# Nanobody mutations at the interface with copper resistance protein C

The target is copper resistance protein C, a periplasmic copper-binding protein from Pseudomonas syringae pv. tomato.

Target sequence: HPKLVSSTPAEGSEGAAPAKIELHFSENLVTQFSGAKLVMTAMPGMEHSPMAVKAAVSGGGDPKTMVITPASPLTAGTYKVDWRAVSSDTHPITGSVTFKVK

Starting nanobody: AVQLQASGGGFVQPGGSLRLSCAASGFTFSDYRMGWFRQAPGKEREFVSYINTDGSTTYYEDSVKGRFTISRDNSKNTVYLQMNSLRAEDTATYYCAADEVTDDIKKQKQYWGQGTQVTVSS

Folding the sequences together gives this model.
């Protein structure tokens, strides 16, 4: 089963707005059946219901990497990437990564 | 129960043609994008072709582009793969798959068929 090995930004991190988000998995992905969504869950000092953030999802040059590219620069707040990874074992695994933008 | 039953495989000489079919039941076929994958002995499963829910958009792995054609008939709950100009390297078990089109990625459903054997040999 695919496992999330690392991400940029890292889980729980706080930093500058990334131009892209990278998820690195333990196995090669079936990219056509894998995916992610980017949501904003809080503004500075205020949580809110998840709000979809327009982003493109693509494979990296490495078949174990999924890339999420926001359509516009991310503003300060808390963001969550909900992801779904499918490998050759065909069982989808889901998870999330949360990070903050100053 | 969900079923994806692939058929139409067989033995064929190089340059020959085969048409694979994958009949679906147990889900709303028109809500699913469909794909074909293949696995040769000793190799990882690889993507072959993909078709969206209404058939308007298709995609092909480079090695099969121009030789293989994916299509679907939503009235028959069936996806097809027409394979022309077959080569020895196309020898594999071919699997069909269904992937739900939904905004809820964590609950998105996916189904895989048993596969059908294609053997291309002189």
């Amino acid at each position: 089963h695919p496992k999330l090995v690392s991400s940029t930004p890292a889980e729980g991190s706080e930093g500058a707005a990334p131009a892209k988000i990278e998820l690195h998995f333990s196995e090669n992905l079936v990219t056509q059946f894998s995916g992610a969504k980017l949501v904003m869950t809080a503004m500075p000092g205020m949580e809110h219901s998840p709000m979809a953030v327009k982003a493109a999802v693509s494979g990296g040059g490495d078949p174990k990497t999924m890339v999420i590219t926001p359509a516009s620069p991310l503003t300060a707040g808390t963001y969550k990437v909900d992801w779904r990874a499918v490998s050759s074992d065909t069982h989808p695994i889901t998870g999330s990564v949360t990070f903050k933008v100053k | 129960a969900v079923q994806l039953q692939a058929s139409g495989g067989g033995f064929v000489q190089p340059g020959g043609s085969l048409r694979l079919s994958c009949a679906a039941s147990g889900f709303t076929f028109s809500d699913y994008r469909m794909g074909w994958f293949r696995q040769a002995p000793g190799k990882e499963r690889e993507f072959v072709s993909y078709i969206n829910t209404d058939g308007s958009t298709t995609y092909y792995e480079d090695s099969v582009k121009g030789r293989f054609t994916i299509s679907r008939d939503n009235s028959k709950n069936t996806v097809y793969l027409q394979m022309n100009s077959l080569r020895a390297e196309d020898t594999a078990t071919y699997y069909c798959a269904a992937d739900e089109v939904t905004d809820d990625i964590k609950k998105q459903k996916q189904y895989w068929g048993q596969g059908t054997q294609v053997t291309v040999s002189s």

The target site spans helical Q32 and F33, a strand surface (G35 to K37, D82 to R84, T94 and G95), and loop residues V30, S88, T90 and P92. Numbering is sequential along each chain, not an antibody scheme. All structures and binding effects here are computed, not measured.

In the starting model, binder F37, A97, D99, Q110 and W112 surround target F33. In the binder's CDR3, D99 and K106 form salt bridges with target R84 and D82 respectively.

## 1. I105V

I105V leaves predicted binding about unchanged, and the starting design stays. Binder I105 rests against target G35, A36 and R84. Valine is one carbon smaller and appears tolerated, but the variant cannot be placed reliably, so its contacts are unknown.

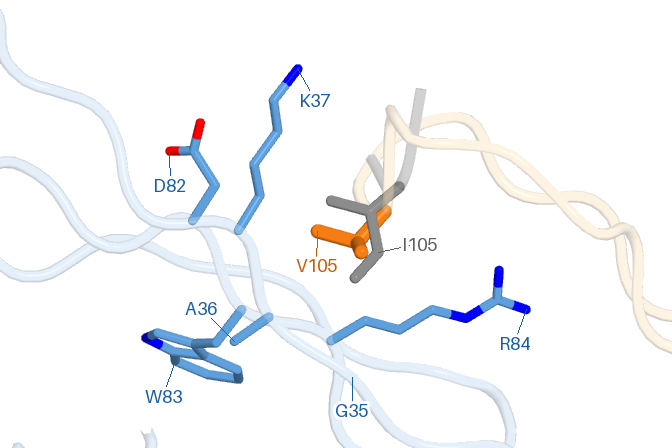
I105V, with the old side chain in gray, the new one in orange, and target residues including G35, A36 and R84 in blue. Throughout, dashed lines are the polar contacts of just the one model drawn; the text counts only contacts that most of the models share.

## 2. A97F, I105R, Q108G

Together, A97F, I105R and Q108G are predicted to weaken binding. Originally, binder A97 touches target F33, while I105 and Q108 both meet target R84. The new pose is uncertain. Phenylalanine may crowd F33, arginine may repel R84, and glycine may loosen the loop.

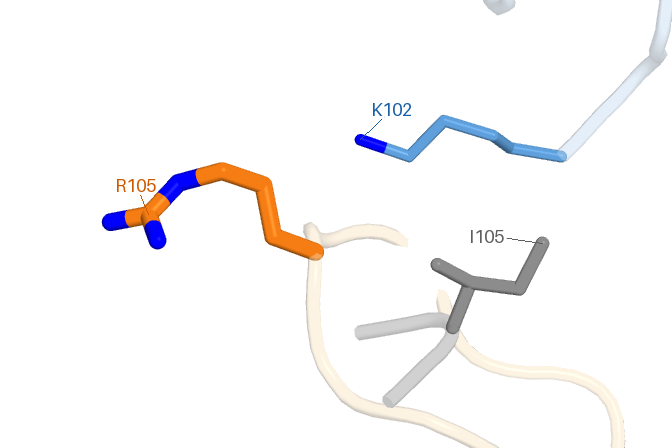
I105R with target K102, the old binder superimposed on the new pose.

## 3. I105W, Q108W, Q110D

The variant with I105W, Q108W and Q110D underperforms in silico. Two bulky rings replace side chains lying against target R84, and a charge replaces the glutamine beside target F33 and V86. Crowding or charge burial could be responsible, though no dependable structure shows either.

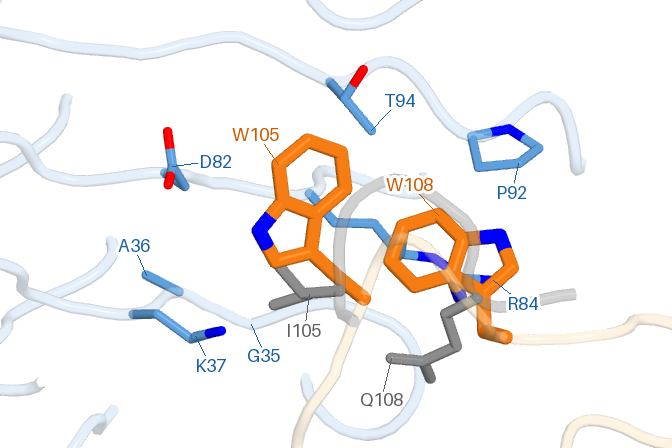
I105W and Q108W with target residues including A36, R84 and P92.

## 4. D99N, K106E, Q108M

Predicted binding is reduced by D99N, K106E and Q108M. The first mutation neutralizes the partner of target R84, the second reverses the charge facing target D82, and the third changes another neighbor of R84. Poorer charge pairing is a plausible cause, but the new contacts are unresolved.

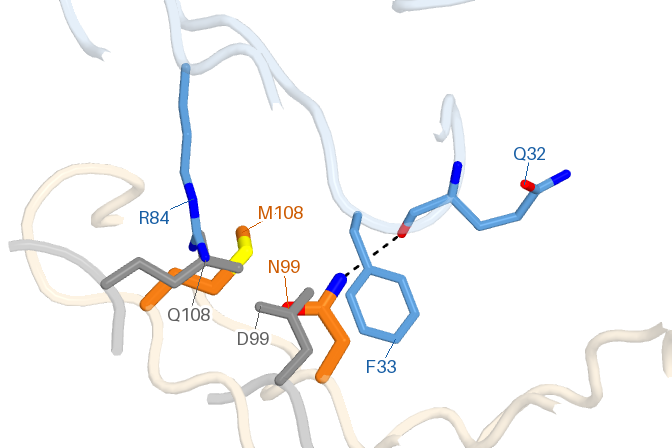
D99N and Q108M with target Q32, F33 and R84.

## 5. I105H, K106T, K109Y

Combining I105H, K106T and K109Y ranks worse than the start. Histidine is more polar than the isoleucine lying on the target strands, and threonine cannot form a salt bridge with target D82. Binder K109 only grazes target R84. With no trustworthy pose, the cause remains open.

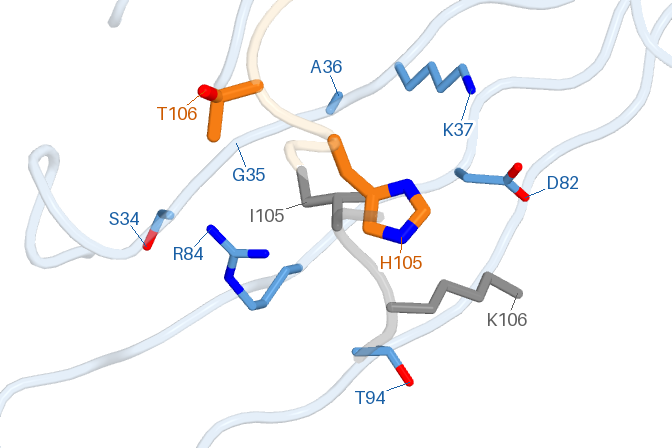
I105H and K106T with target residues including A36, D82 and T94.

## 6. K106A, Q108M, Q110L

K106A, Q108M and Q110L are predicted to strengthen binding, and this variant becomes the best design so far. Binder A106 gives up the salt bridge to target D82 and only brushes T94. M108 still lies against target R84, without the earlier backbone hydrogen bond. L110 trades target F33 and V86 for P92, whose nonpolar ring suits leucine.

Elsewhere, binder R33 gains a hydrogen bond to the target Q32 backbone while approaching the like charge of target R84, and binder F47 reaches target V30. Binder E44 loses its hydrogen bond to target N28, and A97 and W112 leave target F33. Better nonpolar packing may outweigh these losses, but no single mutation can be credited.

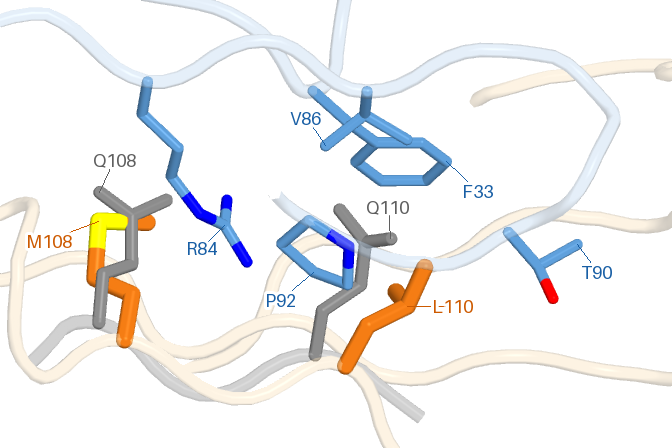
Q110L and Q108M with target residues including F33, R84 and P92.

## 7. R33F, I105L, K109F

With R33F, I105L and K109F, the modelled interaction gets far weaker. Phenylalanine cannot reproduce binder R33's hydrogen bond to target Q32. Leucine changes the branching of I105, which now fits against target G35, A36 and D82 to R84, while K109 has little contact to lose. Either of the first two could matter, but the pose is unreliable.

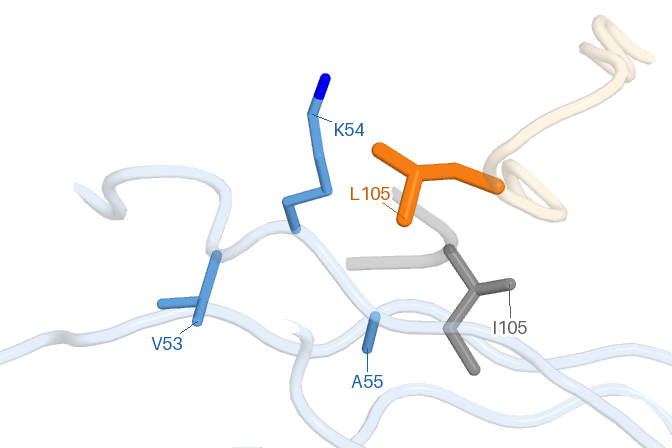
I105L with target V53, K54 and A55, the old binder superimposed on the new pose.

## 8. A106L, K107H, M108Q

Predicted binding is essentially unchanged by A106L, K107H and M108Q, so variant 6 stays. Binder L106 reaches target D82 and T94, Q108 remains against R84, and position 107 has no stable contact either way. Binder A97 regains target F33 as Y50 loses it, and binder R33 loses both its Q32 hydrogen bond and its proximity to R84. These changes may cancel.

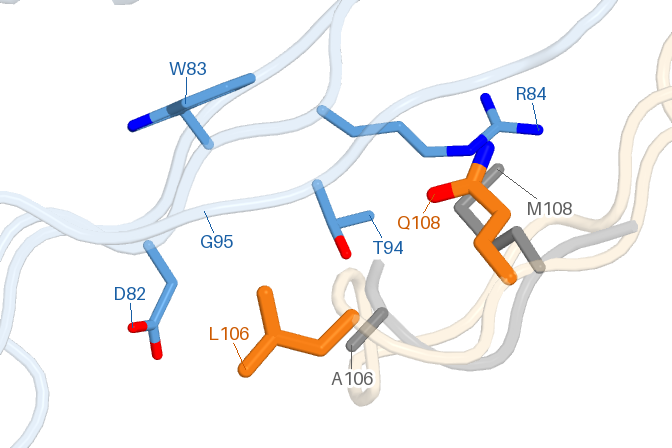
A106L and M108Q with target residues including D82, R84 and T94.

## 9. I105V, A106L, M108Q

I105V, A106L and M108Q rank about level with variant 6 and are not kept. The smaller V105 retains target A36, D82 and W83 but loses G35 and R84. The other contacts shift as in variant 8. Valine again seems tolerated, perhaps because it branches near the backbone as isoleucine does.

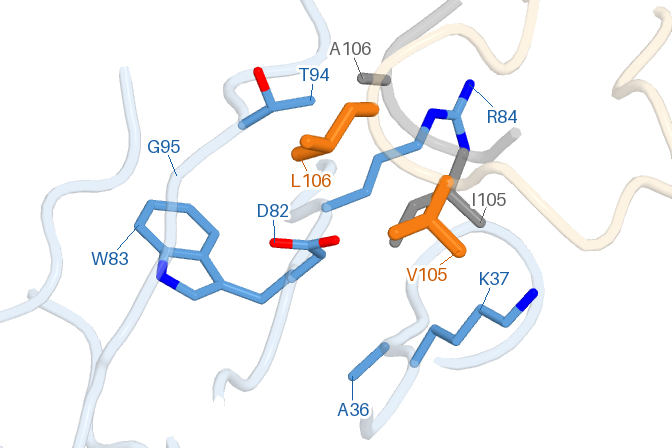
I105V and A106L with target residues including A36, D82, W83 and T94.

## 10. Y50Q, D103N, K109Q

Y50Q, D103N and K109Q sharply reduce predicted binding. Binder Y50 lies against target Q32 and F33, whereas D103 and K109 make only marginal contact with target K37 and R84 respectively. Losing the aromatic ring is a reasonable suspect, but two charges also disappear, and the new arrangement is uncertain.

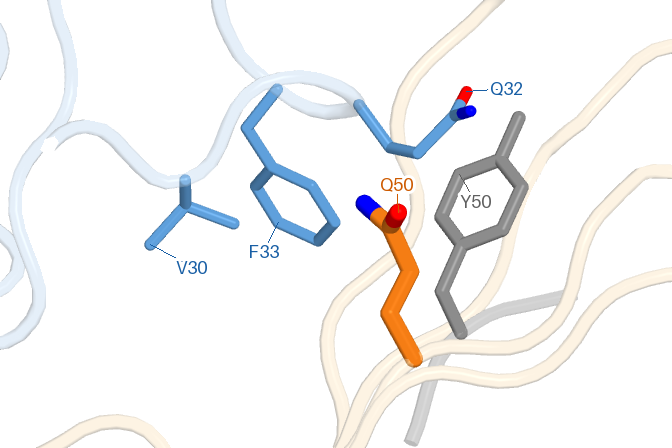
Y50Q with target V30, Q32 and F33.

## 11. D103E, I105Q, L110Y

The combination of D103E, I105Q and L110Y ranks far worse. It lengthens the acid near target K37, puts a polar amide where isoleucine covers the strands, and enlarges the side chain meeting target P92. Two nonpolar contacts may be spoiled at once, though no reliable pose confirms this.

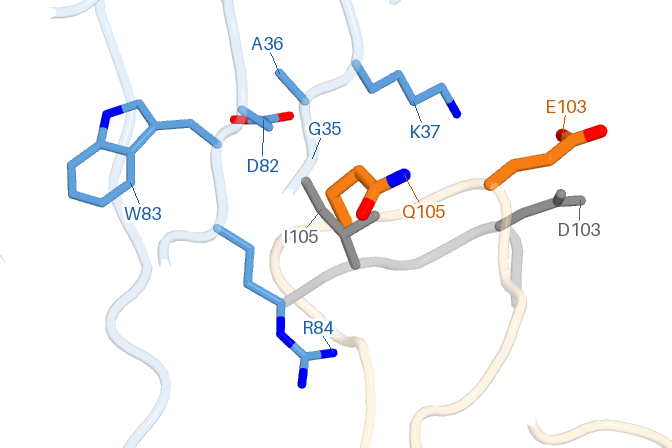
I105Q and D103E with target residues including A36, K37 and W83.

## 12. R33F, N52D, I105L

R33F, N52D and I105L are predicted to weaken binding greatly. Binder N52 has no lasting target contact, and the variant's placement is unclear. As in variant 7, the side chain bonding to target Q32 is lost and the one covering the strands is reshaped. Suspicion falls on that shared pair.

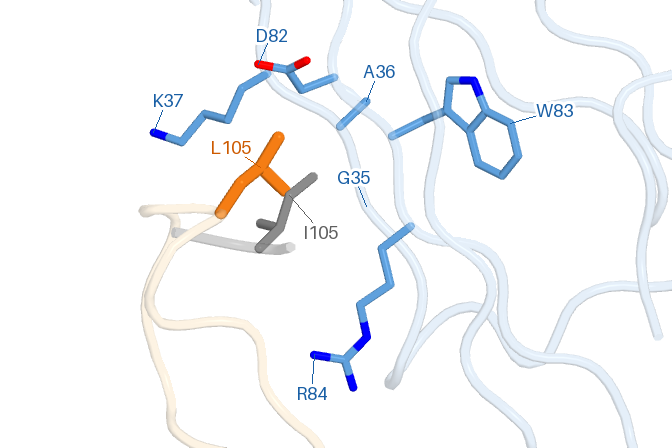
I105L with target residues including G35, A36, W83 and R84.

## 13. R33K

On its own, R33K underperforms variant 6 in silico. Lysine keeps the hydrogen bond to the target Q32 backbone and avoids the close approach to R84, but loses arginine's contact with target F33. Binder A106 settles against target T94, while binder E44 approaches the like-charged target D89. Lost packing and new repulsion may outweigh the gains.

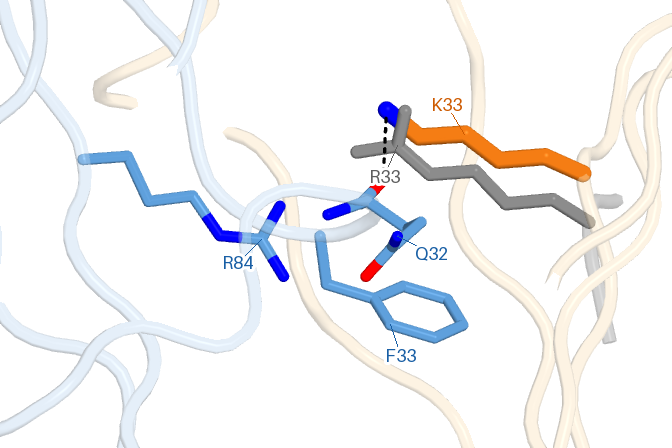
Binder R33K with target Q32, F33 and R84.

## 14. R33F, I105L, M108F

The modelled interaction is much weaker with R33F, I105L and M108F. A rigid ring replaces the flexible methionine against target R84, and the resulting contacts cannot be established. R33F and I105L again accompany a large loss, which implicates the pair without separating its members.

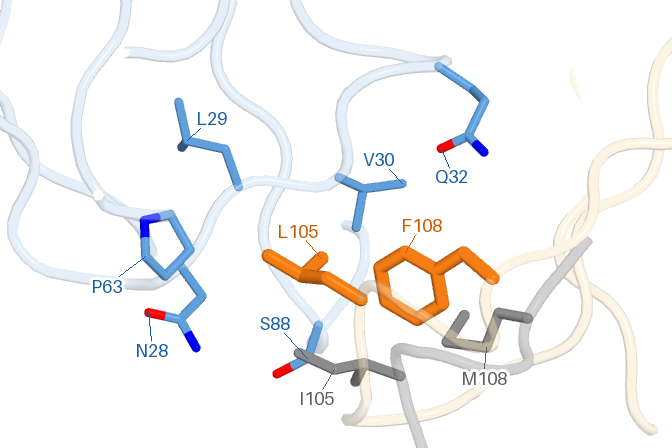
I105L and M108F with target residues including N28, V30 and Q32, the old binder superimposed on the new pose.

## 15. R33K, A106L, M108Q

Predicted binding is improved by R33K, A106L and M108Q, making this the best design so far. Binder K33 holds the target Q32 backbone without touching F33 or sitting close to R84. L106 covers target D82 and T94, Q108 recovers the backbone hydrogen bond with R84, and binder A97 returns to target F33.

R33K alone ranks worse, and the other two mutations bring no gain in variants 8 and 9, so the effects appear interdependent. Easing repulsion near target R84 may pay off only when CDR3 supplies compensating contacts.

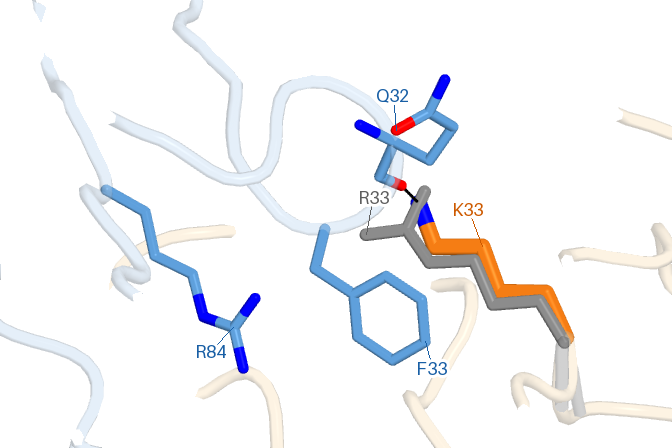
Binder R33K with target Q32, F33 and R84.

## 16. K107H

Adding K107H ranks slightly better, and it is carried forward. Neither side chain makes a steady target contact, so the contacts do not explain the gain. This design differs from variant 8 only by R33K, which suggests that lysine is the better choice at binder position 33 with this CDR3.

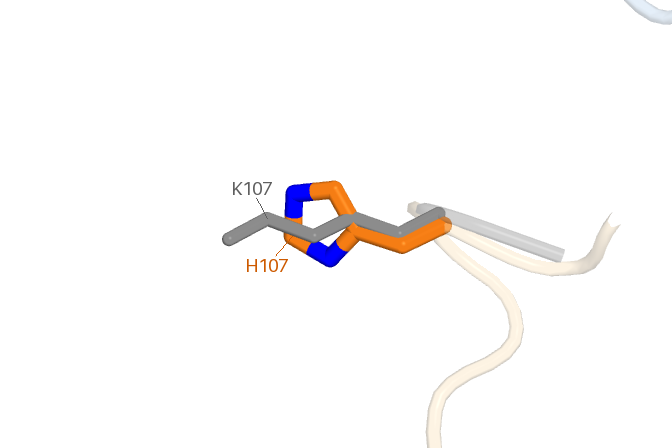
K107H, with no target residue near enough to draw.

## 17. L106H

L106H is predicted to weaken binding slightly and is not kept. Histidine retains leucine's contacts with target D82 and T94, hydrogen bonds to both, and reaches G95. Binder I105 also gains target R84. However, binder R45 loses a backbone hydrogen bond with target S88, and A97 leaves target F33. The new bonds may not repay those losses and the cost of shedding water.

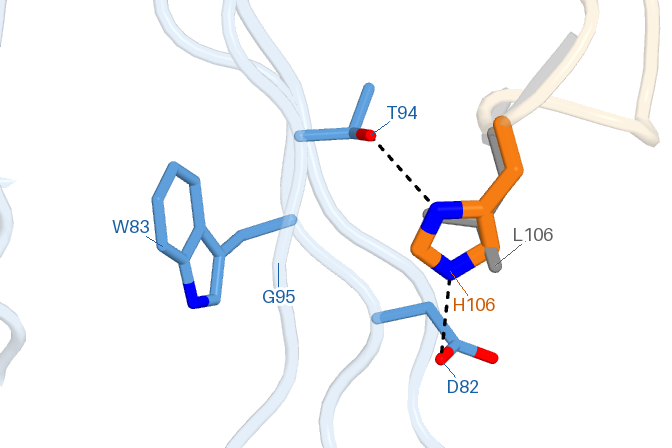
L106H with target D82, W83, T94 and G95.

## 18. L106A

L106A makes little difference to predicted binding, so leucine stays. Alanine loses target D82 and only skims T94, while binder I105 gains target R84 and binder W112 hydrogen bonds to target T90. Leucine's packing seems replaceable, which hints that it is not the main source of variant 15's gain.

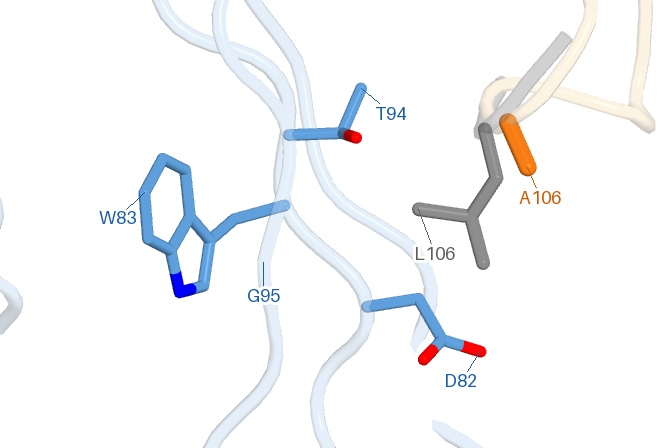
L106A with target D82, W83, T94 and G95.

## 19. Y59G

With Y59G, the modelled interaction holds about steady, and the mutation is not kept. Binder position 59 loses its contact with target Q32, as does Y50. Binder R45 and F47 lose target S88 and V30 respectively. New contacts from binder E44 to target S88, and from I105 to target G35 and R84, may compensate.

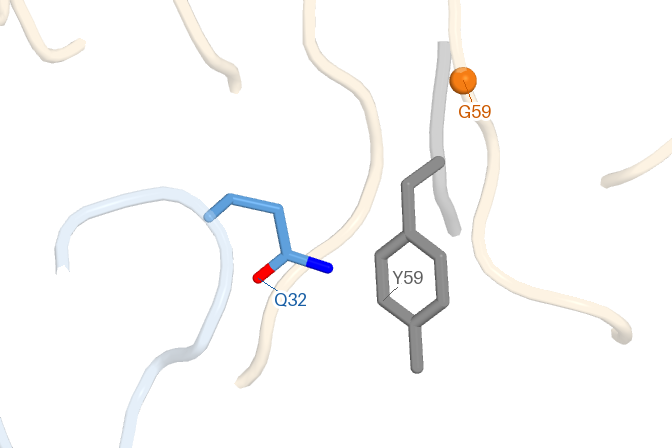
Y59G with target Q32.

## The final design and what the target favors

Variant 16 is the best overall, carrying R33K, K106L, K107H and Q110L relative to the start. It ranks far better than the starting design in silico, and its interface is predicted with moderate confidence.

Final sequence: AVQLQASGGGFVQPGGSLRLSCAASGFTFSDYKMGWFRQAPGKEREFVSYINTDGSTTYYEDSVKGRFTISRDNSKNTVYLQMNSLRAEDTATYYCAADEVTDDILHQKLYWGQGTQVTVSS

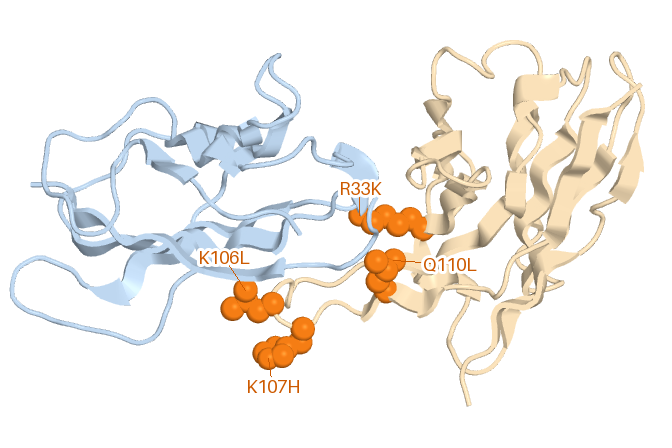
The final complex, with the target in pale blue, the binder in pale orange, and side chains that differ from the start as orange spheres.

The predictions favor nonpolar and aromatic cover around target V30, F33, T90 and P92, supplied by binder F37, F47, A97, L110 and W112. Binder Y50 lies against target Q32, and the acids D99 and D103 pair with target R84 and K37. None of these binder positions is tested alone, so their individual importance is inferred.

At binder position 33, the models favor a hydrogen bond donor for the target Q32 backbone: lysine with the final CDR3, which has Q108 against target R84, but arginine with that of variant 6. Position 105 suits isoleucine or valine on the target strands. Position 106 accepts leucine or alanine and needs no salt bridge to target D82. H107 adds a slight predicted benefit, and Y59 appears dispensable.

The predictions disfavor R33F combined with I105L, as well as combinations that put polar or bulky residues at 105, remove the Y50 ring, or neutralize D99 while placing an acid opposite target D82. Extra hydrogen bonds do not guarantee better predicted binding, and a mutation that ranks worse alone can be worth retesting when the surrounding interface changes.